User: The target is an mRNA interferase from unclassified Mycoplasmatales, possibly just one domain of it: MTEKLIRRGEVFWVDLPDSKGRELKEIHPCLVISNDRQNLFSPLITVMPITSLKAGDKIFPFQIFIQLKKESVILVDQIQTIDREKFLDRIAKVSEEIMEKVEKSLHITLSLKN

The starting binder is a nanobody: QVQLQESGGGLVQPGGSLTLSCAASGYTGNIARMGWFRQAPGKENEGVAAINIRTGASTYADSVKGRFTISRDNAKDTVYLRMNSLKPEDTAIYYCASHVRIGSTNIYPNYWGQGTQVTVSS

Co-folded model of the target and the binder:
């Protein structure tokens, strides 16, 4: 029996708990940001959720635009660790350009030096 | 406390086979996931294979897929890494590691062994 591969830079549907921890499932697209050694080895995967842009929405400084089926943003400041068993179908792989923007924004978000 | 004991390393010729074992003991929770990573001189460590202890589902690094097989024996709290078609590039110290779940939390302390040397050379 082989598990699905989860790699840095891939976008998956993920079954996230709601904000109140209820049993109702809420699936959302999430970008995998953990490195591939962790992705192979850990029960937990580190992600950033992705949400749709609505007409009139502003993109905040820490948010990264991405085109999926809908215009969307990566929420760099909402980092989560999620059990790998909550990962559903893979949606996409983002470009290296997008990952570079995510990495730069993450430095700012976490106040990392250099 | 949690202990992981590797065995089965050694010297083997290219094309040969070895099976590594990792026996776990001393834990007070449920082992969720076990696996192997390796460290060659001058290189960063590399994940090799991992197995979900509850389901038996396994994952492999691309560099070993098709050549290595990870398996488990839950009665013995042991995982195995069967390594076939060994290459000089597989030369490394192989470390067993585990993640143990604390109760019903999403906190998984990890534990690793002291490593076992695998050397592939003519």
């Amino acid at each position: 029996m082989t598990e699905k591969l989860i790699r840095r830079g891939e976008v998956f549907w993920v079954d996230l708990p709601d904000s109140k921890g209820r049993e109702l499932k809420e699936i959302h697209p999430c970008l995998v940001i953990s490195n591939d050694r962790q992705n192979l080895f850990s029960p937990l995967i580190t992600v950033m959720p992705i949400t749709s842009l609505k007409a009139g929405d502003k993109i905040f400084p820490f948010q990264i635009f991405i085109q999926l089926k809908k215009e969307s943003v990566i929420l760099v400041d909402q980092i989560q660790t999620i059990d790998r068993e909550k990962f559903l179908d893979r949606i996409a792989k983002v470009s290296e350009e997008i990952m570079e923007k995510v990495e730069k924004s993450l430095h700012i978000t976490l106040s990392l030096k250099n | 406390q949690v202990q992981l004991q590797e065995s089965g390393g050694g010297l083997v010729q290219p094309g040969g086979s070895l099976t590594l074992s990792c026996a776990a003991s001393g834990y007070t929770g449920n082992i969720a996931r076990m696996g192997w990573f390796r460290q060659a001189p001058g290189k960063e460590n590399e994940g090799v294979a991992a197995i979900n202890i509850r389901t038996g589902a396994s994952t492999y690094a691309d560099s070993v897929k098709g050549r290595f097989t990870i398996s488990r024996d839950n009665a013995k709290d042991t995982v195995y890494l069967r390594m076939n078609s060994l290459k000089p590039e597989d030369t490394a110290i192989y470390y067993c590691a585990s993640h143990v779940r604390i109760g019903s939390t999403n906190i998984y302390p990890n534990y690793w062994g002291q490593g076992t040397q695998v050397t592939v050379s003519s």

Where do they meet?

Model: The nanobody's CDR2 lies along the target's N-terminus, CDR1 and CDR3 meet the target's Leu40 to Leu44, and polar side chains reach target Arg7 and Glu85. Numbering is sequential along each chain, not by an antibody scheme. All structures and binding outcomes here are computed predictions, not measurements.

User: What happens with aspartate in place of the nanobody's Gly56 and proline in place of its Ser98?

Model: Predicted affinity decreases sharply, and no reliable pose emerges. Gly56 in CDR2 only grazes target Met1, and Ser98 in CDR3 has no stable contact. Both mutations restrict the backbone, but their effects cannot be separated here.

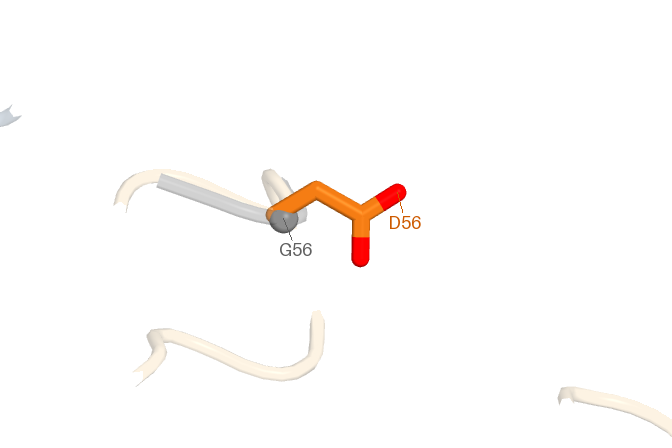
Aspartate in place of Gly56, overlaid on the earlier pose, with the old side chain gray, the new one orange and no target residue (blue in these close-ups) near enough to draw. Throughout, dashed lines are the polar contacts of just the one model drawn; the text follows the consensus of the predictions, so the two can differ.

User: And threonine in place of Asn106?

Model: Predicted affinity decreases, and the pose becomes uncertain. This CDR3 asparagine only brushes target Leu44, so contacts do not explain the loss.

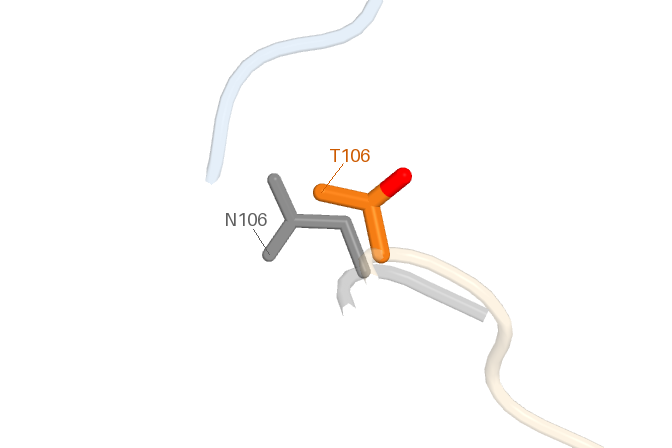
Threonine in place of Asn106, with no target residue near enough to draw.

User: Proline in place of Ser58, with leucine in place of Tyr108?

Model: The pair decreases predicted affinity and leaves no dependable pose. Ser58 in CDR2 forms backbone hydrogen bonds with target Met1 and Glu3, while Tyr108 in CDR3 rests on target Pro43 and Leu44. Proline lacks a backbone NH and leucine offers less surface, so either could be responsible.

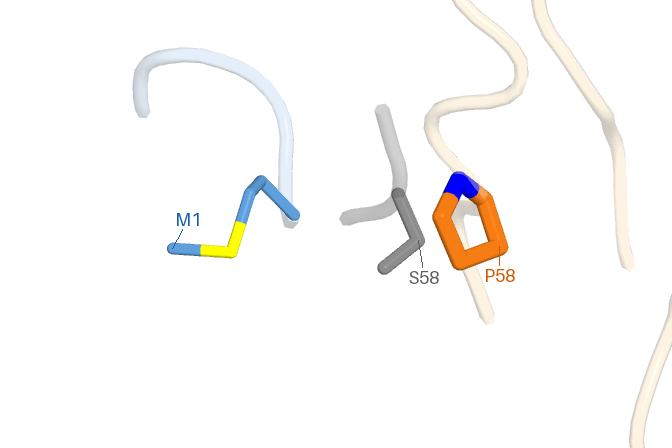
Proline in place of Ser58, beside target Met1.

User: What about aspartate in place of Ser98?

Model: Predicted affinity decreases steeply, with no convincing pose. The serine has no lasting target contact to lose, so perhaps a charge here disturbs the base of CDR3.

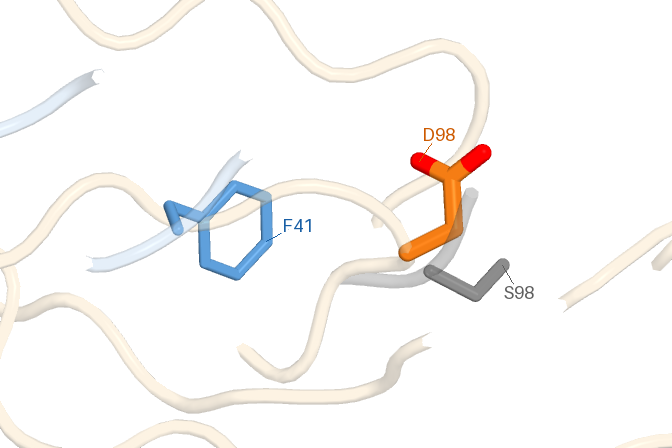
Aspartate in place of Ser98, overlaid on the earlier pose near target Phe41.

User: Alanine in place of His99?

Model: Predicted affinity increases, making this variant the incumbent. The CDR3 histidine lies against target Phe41, Ser42 and Pro43, and alanine keeps the Phe41 and Pro43 contacts. A small nonpolar group may fit these hydrophobic rings better than a bulky polar one. The gain comes despite the nanobody's Lys65 now sitting near the like-charged target Arg7.

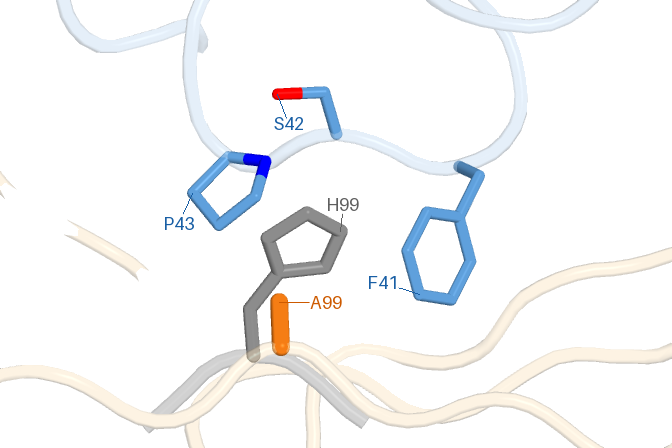
Alanine in place of His99, with target Phe41, Ser42 and Pro43.

User: Serine in place of Gly35, plus arginine in place of Ser58?

Model: There is a large decrease in predicted affinity, and the pose is unresolved. Gly35 in CDR1 skims target Phe41 and may leave no room for a side chain. Alternatively, a long arginine could upset the backbone pairing with target Met1 and Glu3.

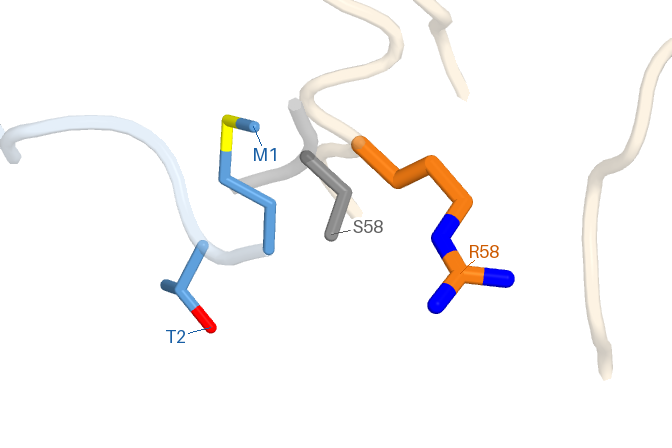
Arginine in place of Ser58, with target Met1 and Thr2.

User: Lysine in place of Arg54, and valine in place of Thr59?

Model: Together they increase predicted affinity, and both join the incumbent. In CDR2, Arg54's salt bridge to target Glu85 disappears, and lysine finds no consistent partner. Thr59 rests on target Leu40, whereas valine reaches Leu5 too. Trading a hydroxyl for a methyl plausibly suits those leucines, though neither mutation is tested alone.

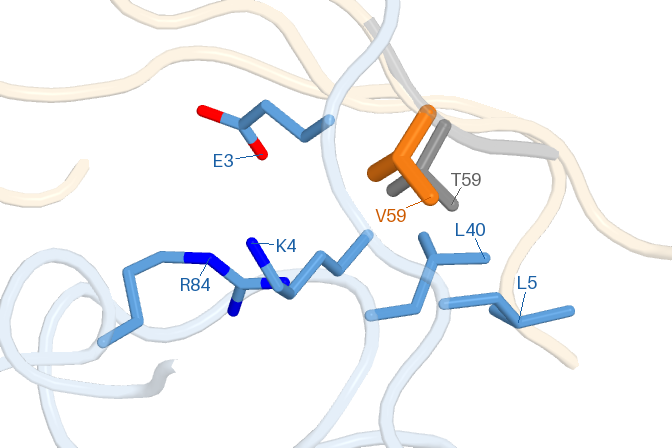
Valine in place of Thr59, with target Glu3, Lys4, Leu5, Leu40 and Arg84.

User: Phenylalanine in place of Ala50, with isoleucine in place of Ser98?

Model: Predicted affinity decreases. Ala50 in CDR2 sits against target Leu40, and phenylalanine adds Phe41, which the nanobody's Asn110 now also contacts. Isoleucine, like serine, hardly reaches target Phe41. The added contacts do not explain the loss, though crowding might.

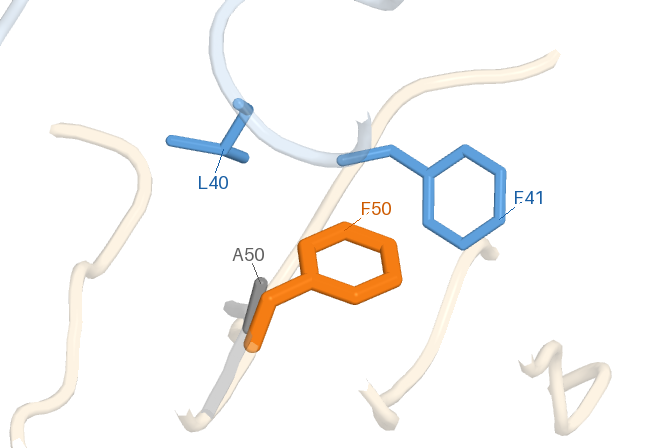
Phenylalanine in place of Ala50, with target Leu40 and Phe41.

User: Threonine in place of Asn110?

Model: This increases predicted affinity and is carried into the incumbent. The CDR3 asparagine merely grazes target Phe41, while threonine settles against it. Its methyl group probably suits the aromatic ring better than a polar amide does.

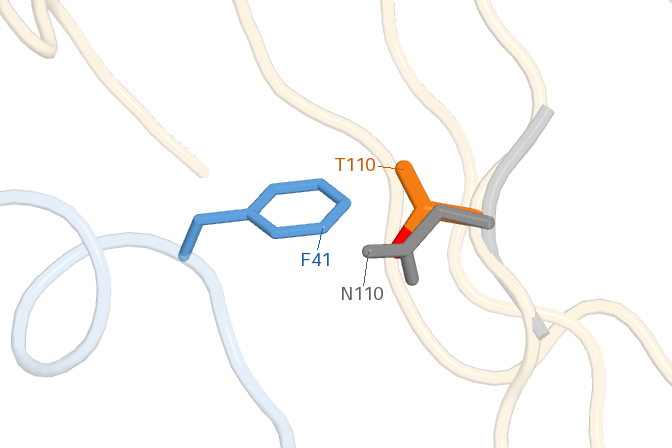
Threonine in place of Asn110, beside target Phe41.

User: Serine in place of Ala57, and glycine in place of Val59?

Model: The result is a decrease in predicted affinity. Ala57 in CDR2 nestles against target Met1 and Glu3, which serine scarcely touches. Glycine gives up valine's packing against target Leu5 and Leu40, and the nanobody's framework Asn45 loses its packing against target Arg37. Reduced nonpolar contact is a likely cause.

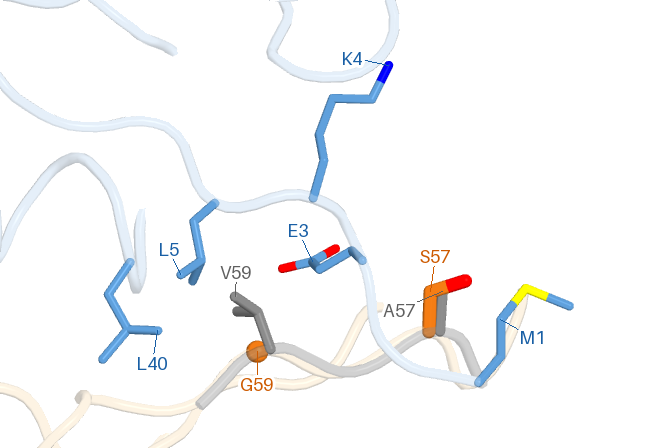
Glycine in place of Val59 and serine in place of Ala57, with target Met1, Glu3, Lys4, Leu5 and Leu40.

User: Methionine in place of Tyr108?

Model: Predicted affinity decreases. Methionine still meets target Pro43 and Leu44, and the nanobody's Ala50 gains contact with target Phe41. A flat, rigid ring may simply cover the proline better than a flexible chain.

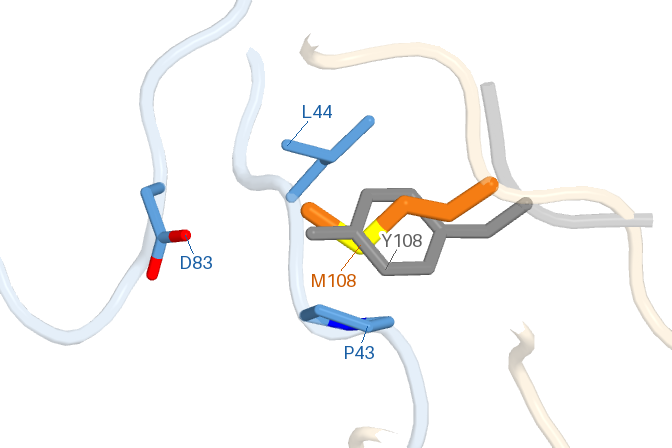
Methionine in place of Tyr108, with target Pro43, Leu44 and Asp83.

User: Serine in place of Arg33, with alanine in place of Ser58?

Model: Predicted affinity decreases greatly, and no trustworthy pose remains. Arg33 in CDR1 forms a salt bridge with target Glu3, hydrogen-bonds to the backbone of target Leu40 and Phe41, and leans on target Pro43 and Arg84. Serine is too short to span these. That seems the likelier cause, since alanine could keep Ser58's backbone bonds, but the pair leaves it open.

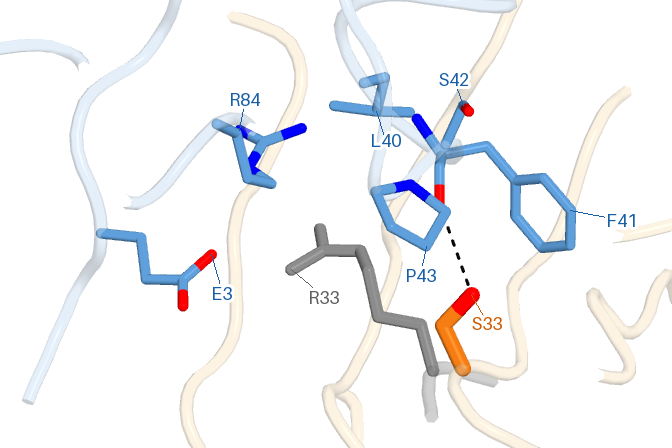
Serine in place of Arg33, with target Glu3, Leu40, Phe41, Ser42, Pro43 and Arg84.

User: Aspartate in place of Ser58, and tryptophan in place of Tyr108?

Model: A steep decrease in predicted affinity follows. Aspartate keeps the backbone pairing with target Met1 and Glu3, and trades serine's additional Met1 hydrogen bond for one to target Thr2. Tryptophan retains target Pro43 and Leu44, and the nanobody's Asn106 now rests on that leucine. These contacts leave the loss unexplained.

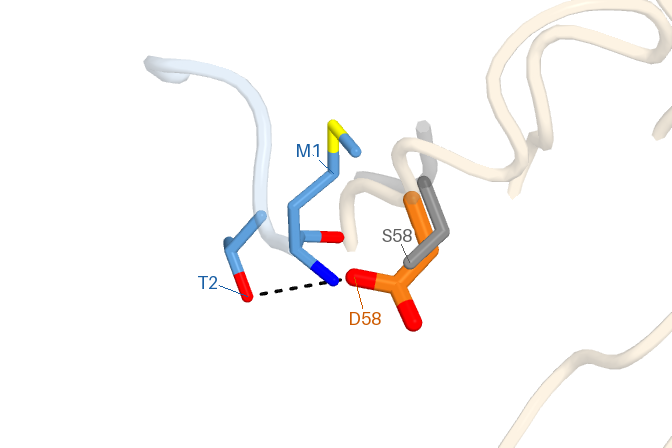
Aspartate in place of Ser58, with target Met1 and Thr2.

User: Aspartate in place of Ala50?

Model: Predicted affinity decreases heavily, with no clear pose. Alanine's methyl lies against target Leu40, and burying a charge beside that leucine is probably costly.

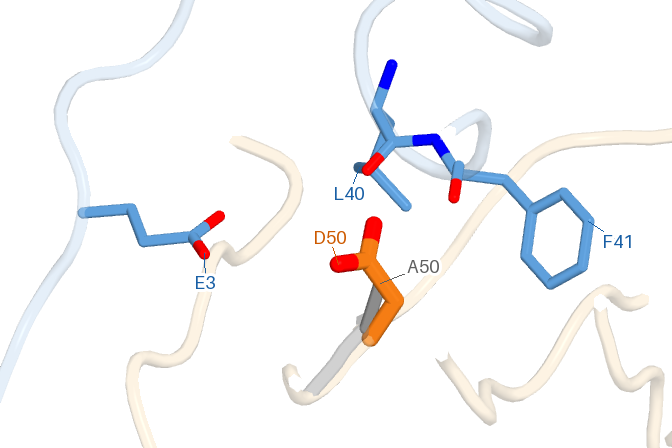
Aspartate in place of Ala50, overlaid on the earlier pose with target Glu3, Leu40 and Phe41.

User: Methionine in place of Ala50, plus tyrosine in place of Ser58?

Model: These sharply decrease predicted affinity. Methionine reaches target Phe41 as well as Leu40. Tyrosine keeps the backbone pairing and leans on target Thr2, but loses serine's additional Met1 bond. The nanobody's Asn45 also stops packing against target Arg37, and its Asn52 loses a hydrogen bond to target Glu85, suggesting that added bulk shifts the binder.

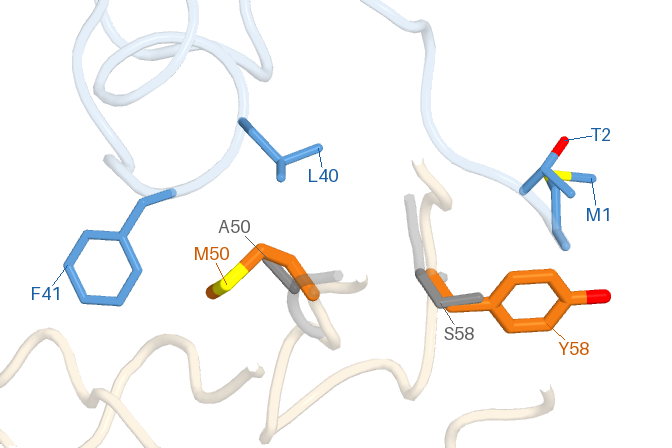
Tyrosine in place of Ser58 and methionine in place of Ala50, with target Met1, Thr2, Leu40 and Phe41.

User: Tyrosine in place of Val59?

Model: The decrease in predicted affinity is large, and the pose is in doubt. Valine fits against target Leu5 and Leu40, where a phenol ring is probably too big.

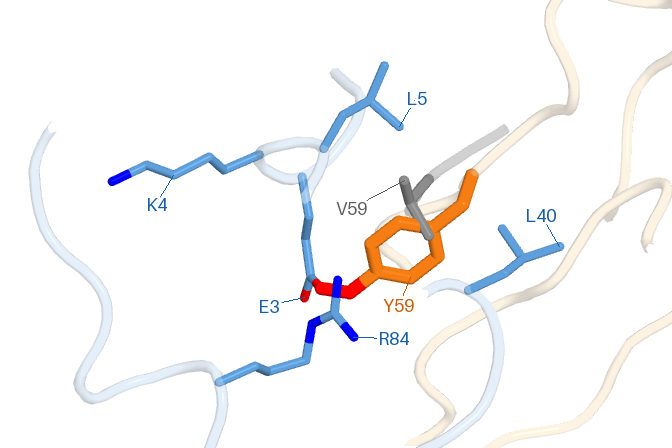
Tyrosine in place of Val59, with target Glu3, Lys4, Leu5, Leu40 and Arg84.

User: Tyrosine in place of Arg33?

Model: Predicted affinity decreases drastically, without a credible pose. Tyrosine cannot reproduce the salt bridge to target Glu3 or the multiple hydrogen bonds to the target's Leu40 and Phe41 backbone. Those apparently outweigh any repulsion between Arg33 and target Arg84.

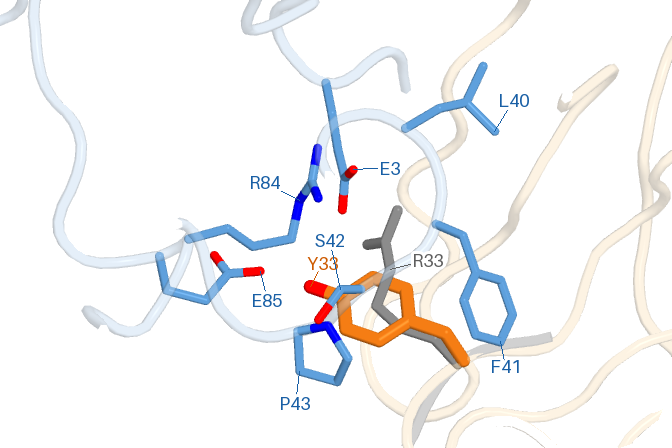
Tyrosine in place of Arg33, overlaid on the earlier pose with target Glu3, Leu40 to Pro43, Arg84 and Glu85.

User: Tryptophan in place of Ala50?

Model: It greatly decreases predicted affinity and yields no settled pose. The space alanine fills beside target Leu40 seems too tight for an indole, consistent with the other larger residues tried here.

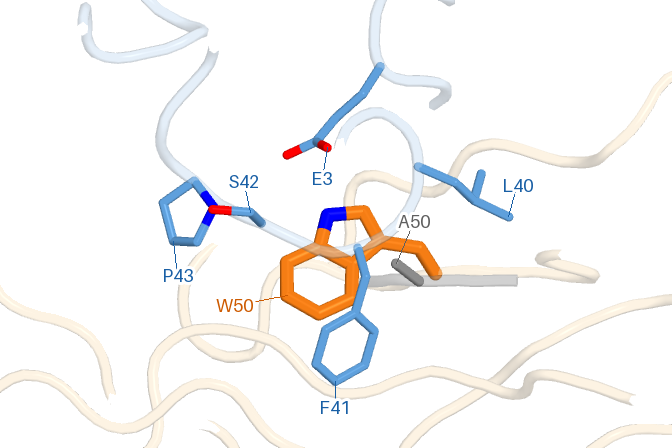
Tryptophan in place of Ala50, with target Glu3 and Leu40 to Pro43.

User: Proline in place of Ser98, on its own?

Model: Predicted affinity decreases sharply, and the pose cannot be placed reliably. Serine only brushes target Phe41, so the likelier problem is that proline distorts the backbone leading into CDR3.

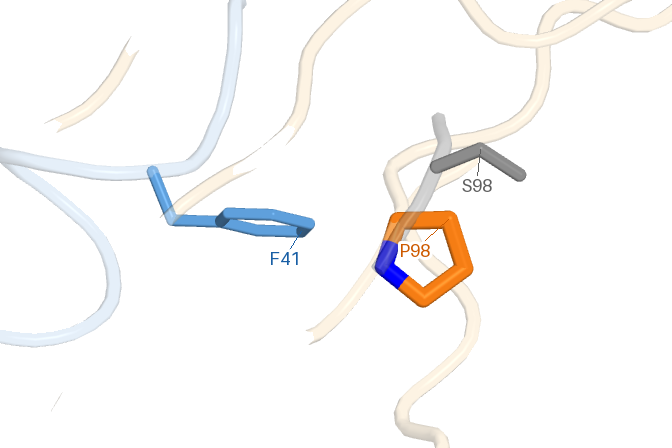
Proline in place of Ser98, near target Phe41.

User: Which design comes out best?

Model: The incumbent, carrying Lys54, Val59, Ala99 and Thr110. Its predicted affinity is far above the start's, though confidence in the modeled interface is only moderate.

Its sequence is: QVQLQESGGGLVQPGGSLTLSCAASGYTGNIARMGWFRQAPGKENEGVAAINIKTGASVYADSVKGRFTISRDNAKDTVYLRMNSLKPEDTAIYYCASAVRIGSTNIYPTYWGQGTQVTVSS

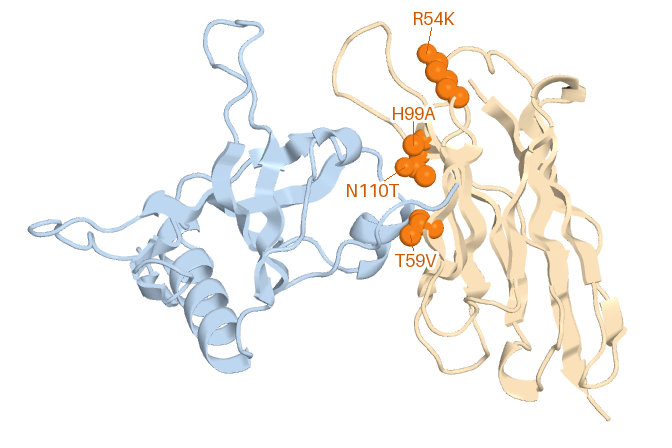
The final complex, with the target pale blue, the binder pale orange and the side chains that differ from the start as orange spheres.

User: So what does this target want from a binder?

Model: The predictions favor compact, largely nonpolar side chains around the target's Leu5, Leu40, Phe41 and Pro43: the nanobody's Ala50, Val59, Ala99 and Thr110, supported by Phe37 and Ala97. They also favor Arg33, linking target Glu3 to the backbone of target Leu40 and Phe41, and Tyr108 over target Pro43 and Leu44.

Along the target's N-terminus, the best design keeps Ala57 and Ser58, although these are only ever changed alongside other mutations. The nanobody's Asn52 and Asp62 supply polar contacts to target Glu85 and Arg7, while the salt bridge from position 54 appears dispensable.

The predictions argue against bulk or charge at nanobody position 50, a large ring at 59, proline or aspartate at 98, and replacing Arg33 or Asn106. Close fit appears to matter more than additional contacts.